# Designing an antibody Fv against an SCP-like protein

A tryptophan, with its broad indole ring, is the most distinctive residue of the site addressed here, on an SCP-like protein from Eubacteriales. The binder is an antibody Fv with a heavy chain (HC) and a light chain (LC). All structures and outcomes are computed predictions, not measurements.

Target sequence, possibly one domain of the protein: MVQLVNQEREKAGLQPLSISRSAEAAALIRSKEIENSFSHTRPNGSSFSTALKEQGVSYRSSGENIAWGQKTPEQVMQGWMNSPGHRANILNANFTAIGVGYYRNAAGVNYWTQLFIG

Starting design: VH: EVQLVESGGGLVQPGGSLKLSCAASGFTFSNYGMNWVRQAPGKGLEWVARIDGKDLDYDTYYADSVKDRFTISRDDSKNTAYLQMNNLKTEDTAVYYCARTGVSKYFSIDYWGQGTLVTVSS VL: QTVVTQEPSLTVSPGGTVTLTCGSSTGAVASGRYPNWVQQKPGQAPRGLIGSTDKRLSGTPARFSGSLLGGKAALTLSGVQPEDEAEYYCLLITQDSHVFGGGTKLTVL

In silico complex, binder last:
């Protein structure tokens, strides 16, 4: 996932994103939440960014891409890059780090999250 | 009270264009996704397109049968969704319904309009 | 392409119980497909009954219940009334596509 993101950023002349382990922890939490509430607003009514705060992440800006149902990282990246809003997050020059979340439920359905921080 | 009212249907020749409108009331329009669903005479329901609400960045999705010919859009200031239909074919003949995606956490289609008839015939 | 399969027709006596099923060509139907059930009576617009497997939508009578059963979505009507005679569509959802079944015509005799 992160490698695919940084490939797209390199094509656009952008610096690569570093991996944030705390943002990864938040992204895993978000991947589980979106099974029952597919929204950038969390089940408790708060913004997705509060998941970053709960993990102690410091940032000046944040973004979130979410998806479900795709079987591979390549499929979900293709879908995100074909969506102007999701693509804008991936290609945002103000972001410096990324956390990626992945959750597969008992029925084998995949839930994908990217959290961007700058 | 949630209400959805479609308009803009009519008779059009193959290769023609038509724009449908769905006027919404009784809810905060920008919070909800909107769908177009069609039903050919004597046939079942077929999903056509979805546009997400503000929270999901207004992303758009299309059935393969209409991709590159149809465009879904919305104007939140007018509480209206649209379906621009280009290069129409006889198989596009149907009643077109607009329908609301429920609260995003439920992934449901909860309210439907009355439909507007589109007839594509030479 | 995903094909959503429903019984073409079912018959039930008034007061009886009937279960409609909804299968997918791509495998077992799970909560991540968010099954919906939609009712349509002749000459009328569709009406949402059930969302997200088992959540009754506004105005849906308590005799309608949704579930997952044997790798399929299921709509169970208990204590069927004459006005329940209609066509019932199952809808399975993915993020980028929605797929309706062919519909089940329910006859109440």
């Amino acid at each position: 996932m992160v490698q695919l993101v940084n490939q797209e950023r390199e094509k656009a002349g952008l610096q690569p994103l570093s991996i944030s382990r705390s943002a990864e922890a938040a992204a895993l939490i978000r991947s589980k939440e979106i099974e029952n509430s597919f929204s950038h607003t969390r089940p408790n009514g708060s913004s997705f960014s509060t998941a970053l705060k709960e993990q102690g992440v410091s940032y000046r800006s944040s973004g979130e891409n979410i998806a479900w149902g795709q079987k591979t990282p390549e499929q979900v990246m293709q879908g995100w890059m074909n969506s102007p809003g999701h693509r804008a997050n991936i290609l945002n020059a103000n972001f410096t780090a990324i956390g990626v979340g992945y959750y597969r439920n008992a029925a084998g359905v995949n839930y994908w999250t990217q959290l961007f921080i700058g | 009270e949630v209400q959805l009212v479609e308009s803009g249907g009519g008779l059009v020749q193959p290769g023609g264009s038509l724009k449908l409108s769905c006027a919404a009331s009784g809810f905060t329009f920008s919070n909800y996704g909107m769908n177009w669903v069609r039903q050919a005479p004597g046939k079942g329901l077929e999903w056509v397109a979805r546009i997400d609400g503000k929270d999901l960045d207004y992303d758009t999705y299309y059935a393969d049968s209409v991709k590159d010919r149809f465009t879904i859009s919305r104007d939140d200031s007018k509480n209206t969704a649209y379906l621009q239909m280009n290069n129409l074919k006889t198989e596009d003949t149907a009643v077109y319904y607009c329908a609301r995606t429920g609260v995003s956490k439920y992934f449901s289609i909860d309210y439907w309009g009355q439909g507007t008839l589109v007839t594509v015939s030479s | 392409q995903t094909v959503v399969t429903q019984e073409p027709s079912l018959t039930v006596s008034p007061g009886g119980t009937v279960t409609l099923t909804c299968g997918s060509s791509t495998g077992a139907v799970a909560s991540g497909r968010y099954p919906n059930w939609v009712q349509q009576k002749p000459g009328q617009a569709p009406r949402g009954l059930i969302g997200s497997t088992d959540k009754r939508l506004s105005g849906t009578p308590a005799r309608f219940s949704g579930s997952l059963l044997g790798g399929k979505a299921a709509l169970t009507l208990s204590g069927v009334q004459p006005e329940d005679e209609a066509e019932y569509y199952c809808l399975l959802i993915t993020q980028d596509s929605h797929v309706f079944g062919g519909g089940t015509k329910l006859t109440v005799l």

Numbering runs sequentially along each chain, following no antibody scheme. In the starting model, LC Y34, I93 and Q95 and HC F107 gather around the tryptophan, target W68, while CDR-H2 reaches target F38, S39, H40 and S83. Each trial is compared with the working design, the best so far.

## 1. HC position 56

If I change L to G at HC position 56, does binding go down?

Yes, it is predicted to drop, so L56 stays. This CDR-H2 leucine rests against target F38. Glycine has no side chain to cover the ring, which may explain the loss, though the variant cannot be placed reliably on the target.

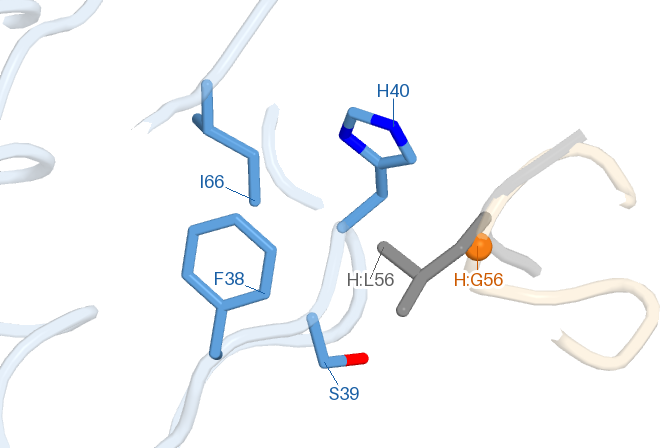
L to G at HC position 56, overlaid on the earlier pose, with the old side chain gray, the new residue orange and target F38, S39, H40 and I66 blue. These views use one predicted model apiece and draw its polar contacts as dashes; a bond that most other predictions lack is treated as absent in the text.

## 2. HC position 55 and LC position 93

Does D to T at HC position 55, with I to M at LC position 93, hurt or help?

It hurts predicted binding, and neither substitution is kept. HC D55 hydrogen-bonds to target S39 and the H40 backbone, while LC I93 lies against target W68. Threonine may lack aspartate's reach, or flexible methionine may fit less snugly, but the variant's pose is uncertain and the two effects cannot be separated.

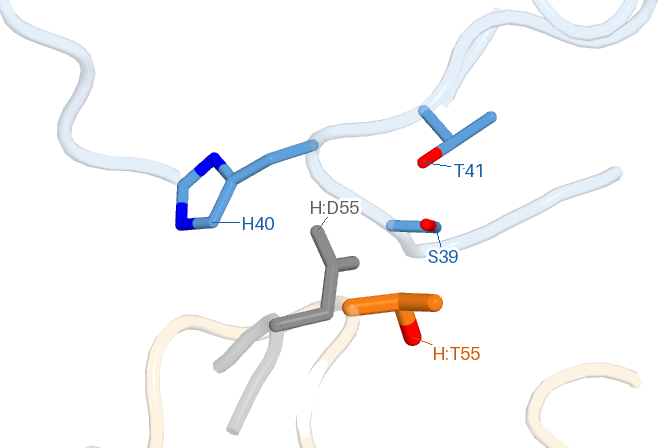
D to T at HC position 55, beside target S39, H40 and T41.

## 3. LC positions 94 and 95

Might T to N at LC position 94, with Q to S at LC position 95, make a weaker binder?

Not weaker; it is predicted to be stronger, and becomes the working design. In CDR-L3, T94 only grazes target W68, whereas N94 meets target G69 and Q70. LC S95 keeps glutamine's contacts with target A67 and W68, reaches F38, and adds hydrogen bonds to Q70 and, backbone to backbone, to W68.

The pose shifts too: CDR-H2 gives up hydrogen bonds to target S39, H40 and S83 and gains packing against H40 and H86, while HC T60 bonds to target S83. The smaller serine may let CDR-L3 settle closer, but neither substitution can take the credit alone.

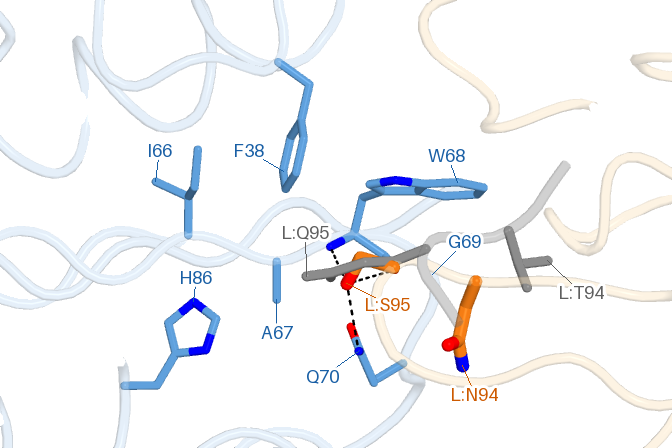
T to N at LC position 94 and Q to S at LC position 95, with target F38, A67, W68, G69 and Q70.

## 4. LC position 95

What is the verdict on S to R at LC position 95?

Strongly detrimental in the prediction, so S95 stays. Serine nestles among target F38, A67 and W68, close enough for the backbones to bond. The variant has no dependable pose, but a long, charged arginine probably cannot fit there.

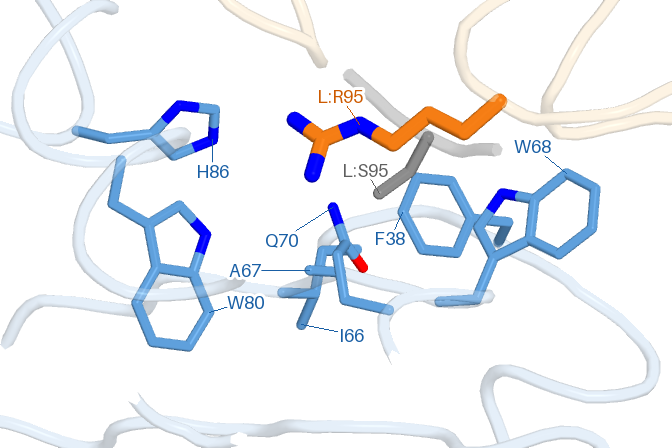
S to R at LC position 95, among target F38, A67, W68, Q70 and W80.

## 5. HC position 106

Is the variant with Y to P at HC position 106 predicted to bind more strongly?

No, it appears comparable, and Y106 is retained. This CDR-H3 tyrosine leans on target W68; proline makes no lasting contact, while LC N94 gains contact with that tryptophan. The tyrosine seems dispensable, perhaps because other residues cover the indole.

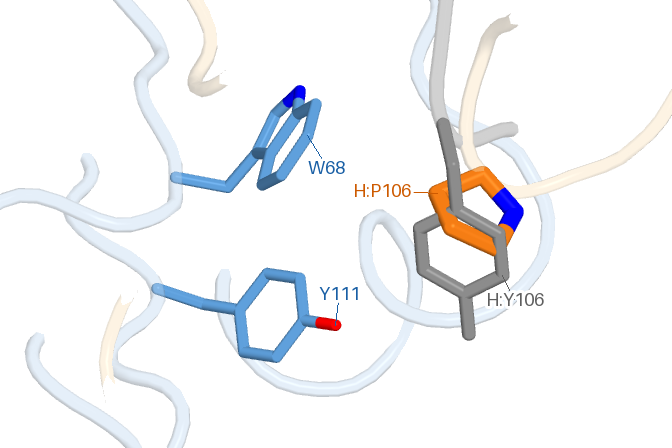
Y to P at HC position 106, near target W68 and Y111.

## 6. LC position 95

If I introduce S to E at LC position 95, does binding go down?

Yes, predicted binding drops sharply, and serine remains. Its hydrogen bonds to target W68 and Q70 belong to a close fit, and no convincing arrangement emerges with glutamate. Since both charges fare badly here, size is a likelier cause than the sign of the charge.

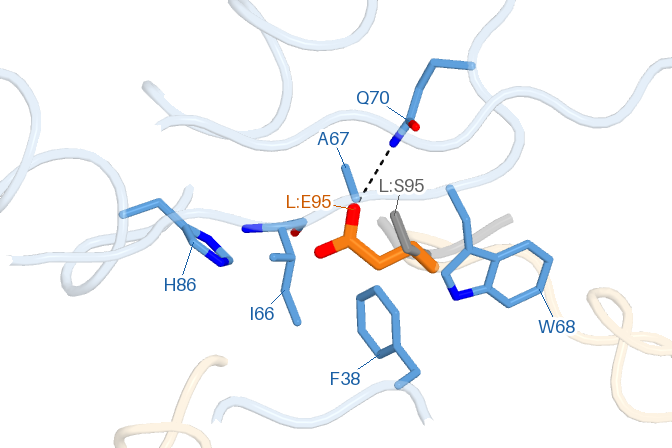
S to E at LC position 95, among target F38, A67, W68 and Q70.

## 7. LC positions 94 and 95

Does N to H at LC position 94, with S to L at LC position 95, help or hurt?

It hurts modelled binding badly, and both are discarded. The pair replaces the small polar residues lying along target A67 to Q70, and the new contacts cannot be read with confidence. Crowding by leucine would agree with the other results at LC 95, although histidine may share the blame.

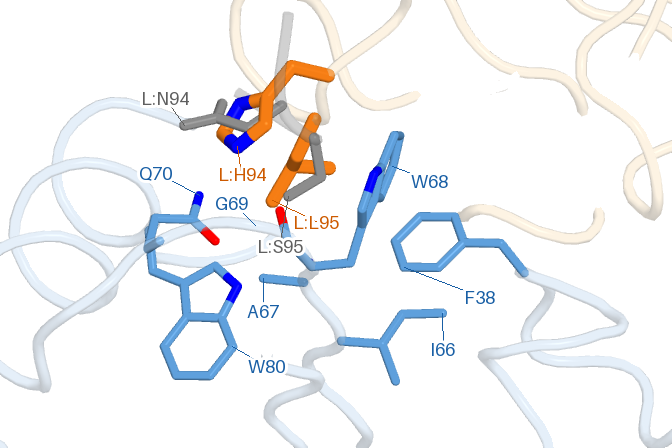
N to H at LC position 94 and S to L at LC position 95, with target F38, A67, W68, G69 and Q70.

## 8. HC position 59

Could you tell me whether D to Y at HC position 59 weakens the binder?

It strengthens predicted binding, in fact, and Y59 joins the working design. In CDR-H2, the aspartate touches and hydrogen-bonds to target H86. Tyrosine spreads across target H40, G85 and H86 and hydrogen-bonds to N89. An aromatic ring with a polar tip plausibly suits these histidines, outweighing a lost contact between HC K67 and target N82.

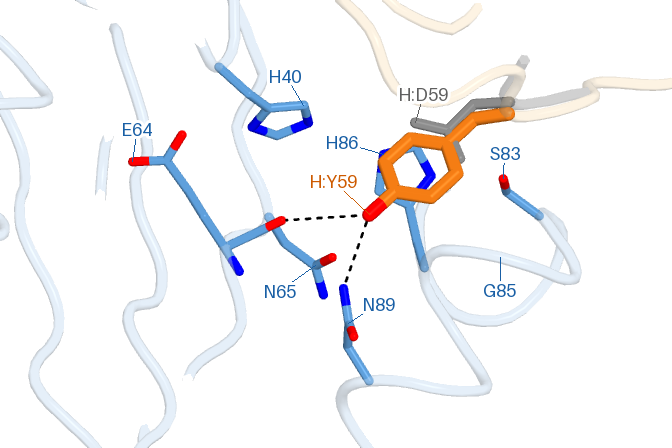
D to Y at HC position 59, with target H40, G85, H86 and N89.

## 9. LC positions 94 and 96

And the verdict on N to M at LC position 94, with D to I at LC position 96?

Highly detrimental, as computed, so neither is adopted. LC N94 sits against target W68 and G69, where methionine finds no stable hold. Isoleucine trades the hydrogen bond between LC D96 and target Q70 for contact with target G79. Elsewhere, HC K105 loses its packing against target N36 and HC K67 regains target N82. Either substitution could be responsible.

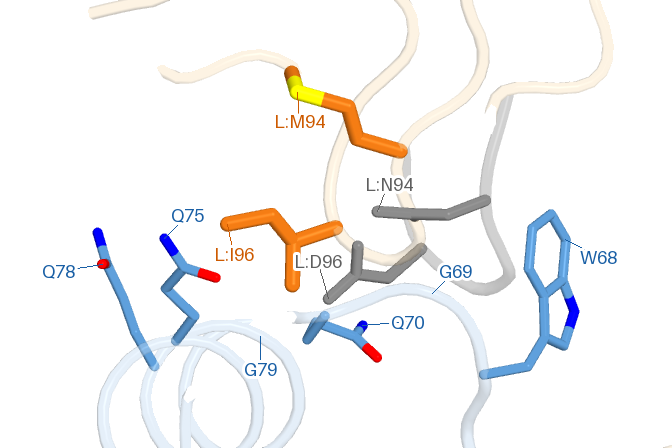
N to M at LC position 94 and D to I at LC position 96, near target W68, G69, Q70 and G79.

## 10. HC position 106 and LC position 94

Is Y to W at HC position 106, with N to F at LC position 94, predicted to strengthen binding?

No, it appears far weaker, and the working design stands. HC Y106 now only skims target W68, while LC N94 is seated against target W68 and G69. That makes the bulky phenylalanine a suspect, but the paired change and an unreliable pose leave the cause open.

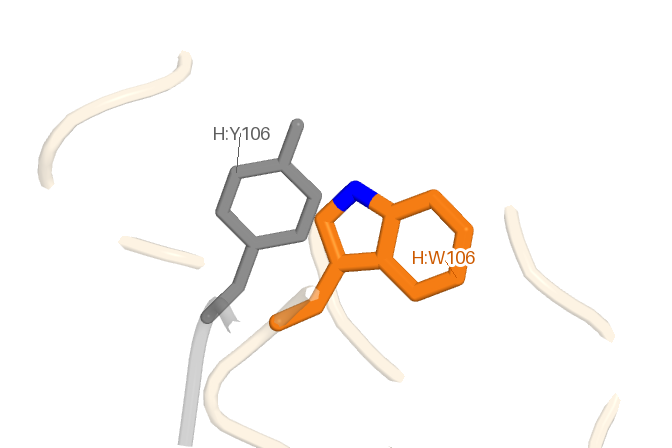
Y to W at HC position 106, overlaid on the earlier pose, with no target residue near enough to draw.

## 11. LC position 96

If I change D to M at LC position 96, does binding fall?

No, it is predicted to rise, and M96 is carried forward. Aspartate's hydrogen bond to target Q70 gives way to contacts with target V76, G79 and W80, a largely nonpolar patch that seems to suit a long, flexible hydrophobic side chain. Target Q70 finds a new hydrogen-bond partner in LC N94, and HC K67 again meets target N82.

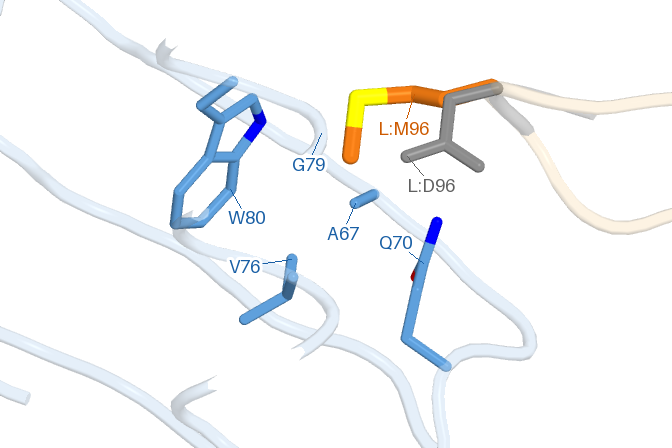
D to M at LC position 96, with target Q70, V76, G79 and W80.

## 12. LC positions 27 and 94

Would you say G to Y at LC position 27, with N to F at LC position 94, hurts or helps?

It hurts predicted binding greatly, so both are dropped. In CDR-L1, tyrosine firms up a faint contact with target K71, and LC R33 gains a hydrogen bond to target G69. Phenylalanine, however, loses asparagine's hold on target G69 and Q70 and scarcely reaches W68.

Its neighbours suffer too: LC S95 loses target F38 and its backbone pairing with target W68, and LC M96 leaves target V76. This suggests that the large ring unseats CDR-L3, though it is not tested alone.

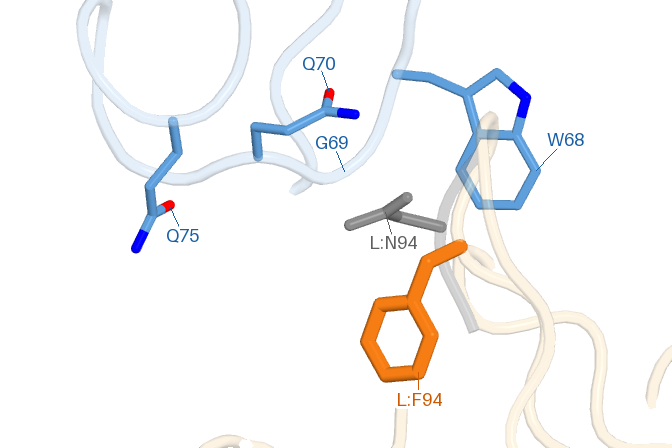
N to F at LC position 94, beside target W68, G69, Q70 and Q75.

## 13. HC position 57

Does D to N at HC position 57 leave the binder any weaker?

No, it is expected to be stronger, and N57 enters the working design. A glancing contact between this CDR-H2 position and target H40 becomes firmer. The side chains are nearly the same size, so removing the charge may be what helps, but so small a contact change explains little.

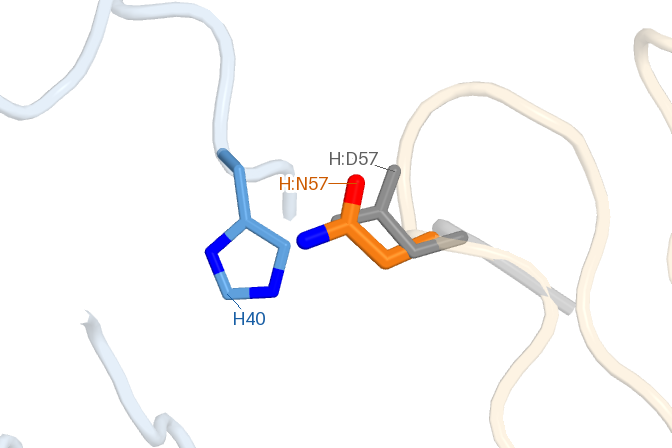
D to N at HC position 57, beside target H40.

## 14. LC position 31

Verdict on S to A at LC position 31?

Neutral in the prediction, so S31 stays. This CDR-L1 serine merely brushes target A107, and alanine makes no consistent contact. The hydroxyl apparently contributes little.

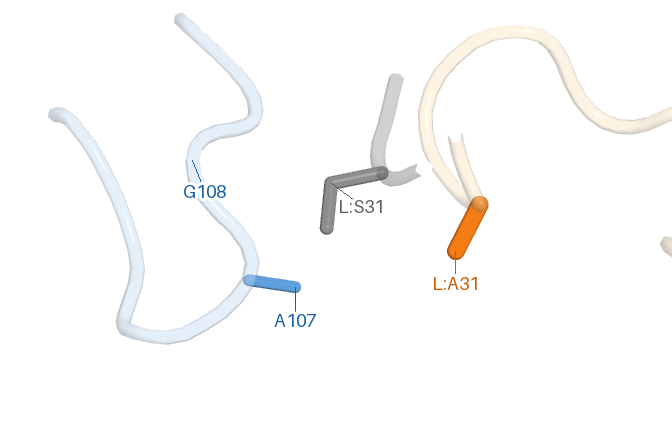
S to A at LC position 31, near target A107 and G108.

## 15. LC position 31

Is S to G at LC position 31 expected to give stronger binding?

No, it looks much the same and is not kept. Glycine comes near target G69, G108 and V109 as well as A107, but these contacts seem too faint to matter.

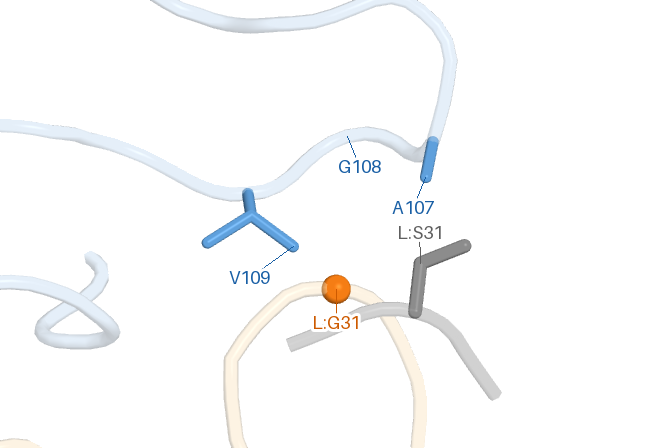
S to G at LC position 31, near target A107, G108 and V109.

## 16. LC position 31

So if I introduce S to K at LC position 31, does binding go down?

No, predicted binding holds steady, and the working design is unchanged. Lysine loses serine's light touch on target A107 and finds no regular partner, probably because it points into solvent at the rim.

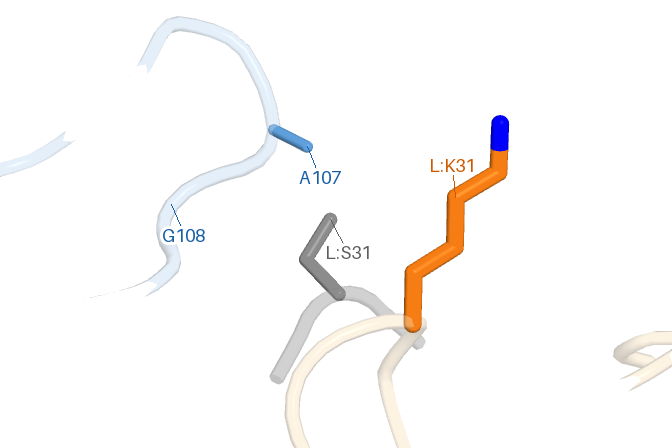
S to K at LC position 31, near target A107 and G108.

## The resulting design

The best design comes from trial 13 and is predicted to bind far better than the start. It carries D to N at HC position 57, D to Y at HC position 59, T to N at LC position 94, Q to S at LC position 95 and D to M at LC position 96.

Final sequence: VH: EVQLVESGGGLVQPGGSLKLSCAASGFTFSNYGMNWVRQAPGKGLEWVARIDGKDLNYYTYYADSVKDRFTISRDDSKNTAYLQMNNLKTEDTAVYYCARTGVSKYFSIDYWGQGTLVTVSS VL: QTVVTQEPSLTVSPGGTVTLTCGSSTGAVASGRYPNWVQQKPGQAPRGLIGSTDKRLSGTPARFSGSLLGGKAALTLSGVQPEDEAEYYCLLINSMSHVFGGGTKLTVL

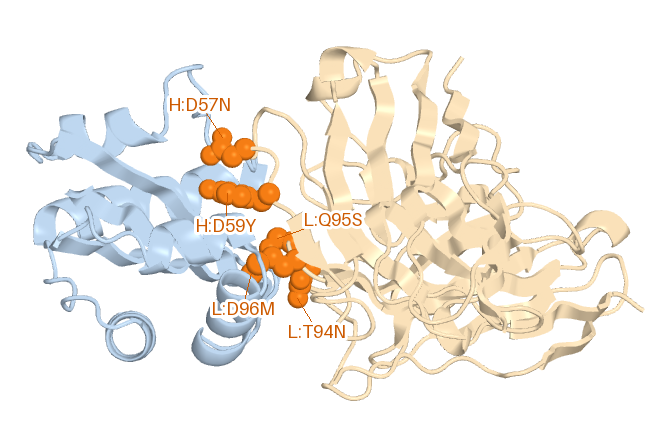
The final complex, with the target pale blue, the binder pale orange and side chains that differ from the start as orange spheres.

## What does this target want from a binder?

The predictions favor a CDR-L3 that lies close along target A67 to Q70, with LC Y34 and I93 against target W68. They prefer compact polar residues, asparagine at LC 94 and serine at LC 95, followed by a flexible hydrophobic methionine at LC 96 for target V76, G79 and W80.

In CDR-H2, they favor leucine at HC 56 over target F38, a neutral amide at HC 57 beside target H40, and tyrosine at HC 59 spanning target H40, H86 and N89. Aspartate is less favored at HC 57, HC 59 and LC 96, but that lesson may not extend to HC D55, whose replacement is tried only within a losing pair.

LC 31 and, on thinner evidence, HC 106 tolerate change without benefit. The predictions argue against stripping the side chain from HC 56 and, most strongly, against long charged residues at LC 95. Bulky residues at LC 94 also look worth avoiding, though each is tested alongside another substitution.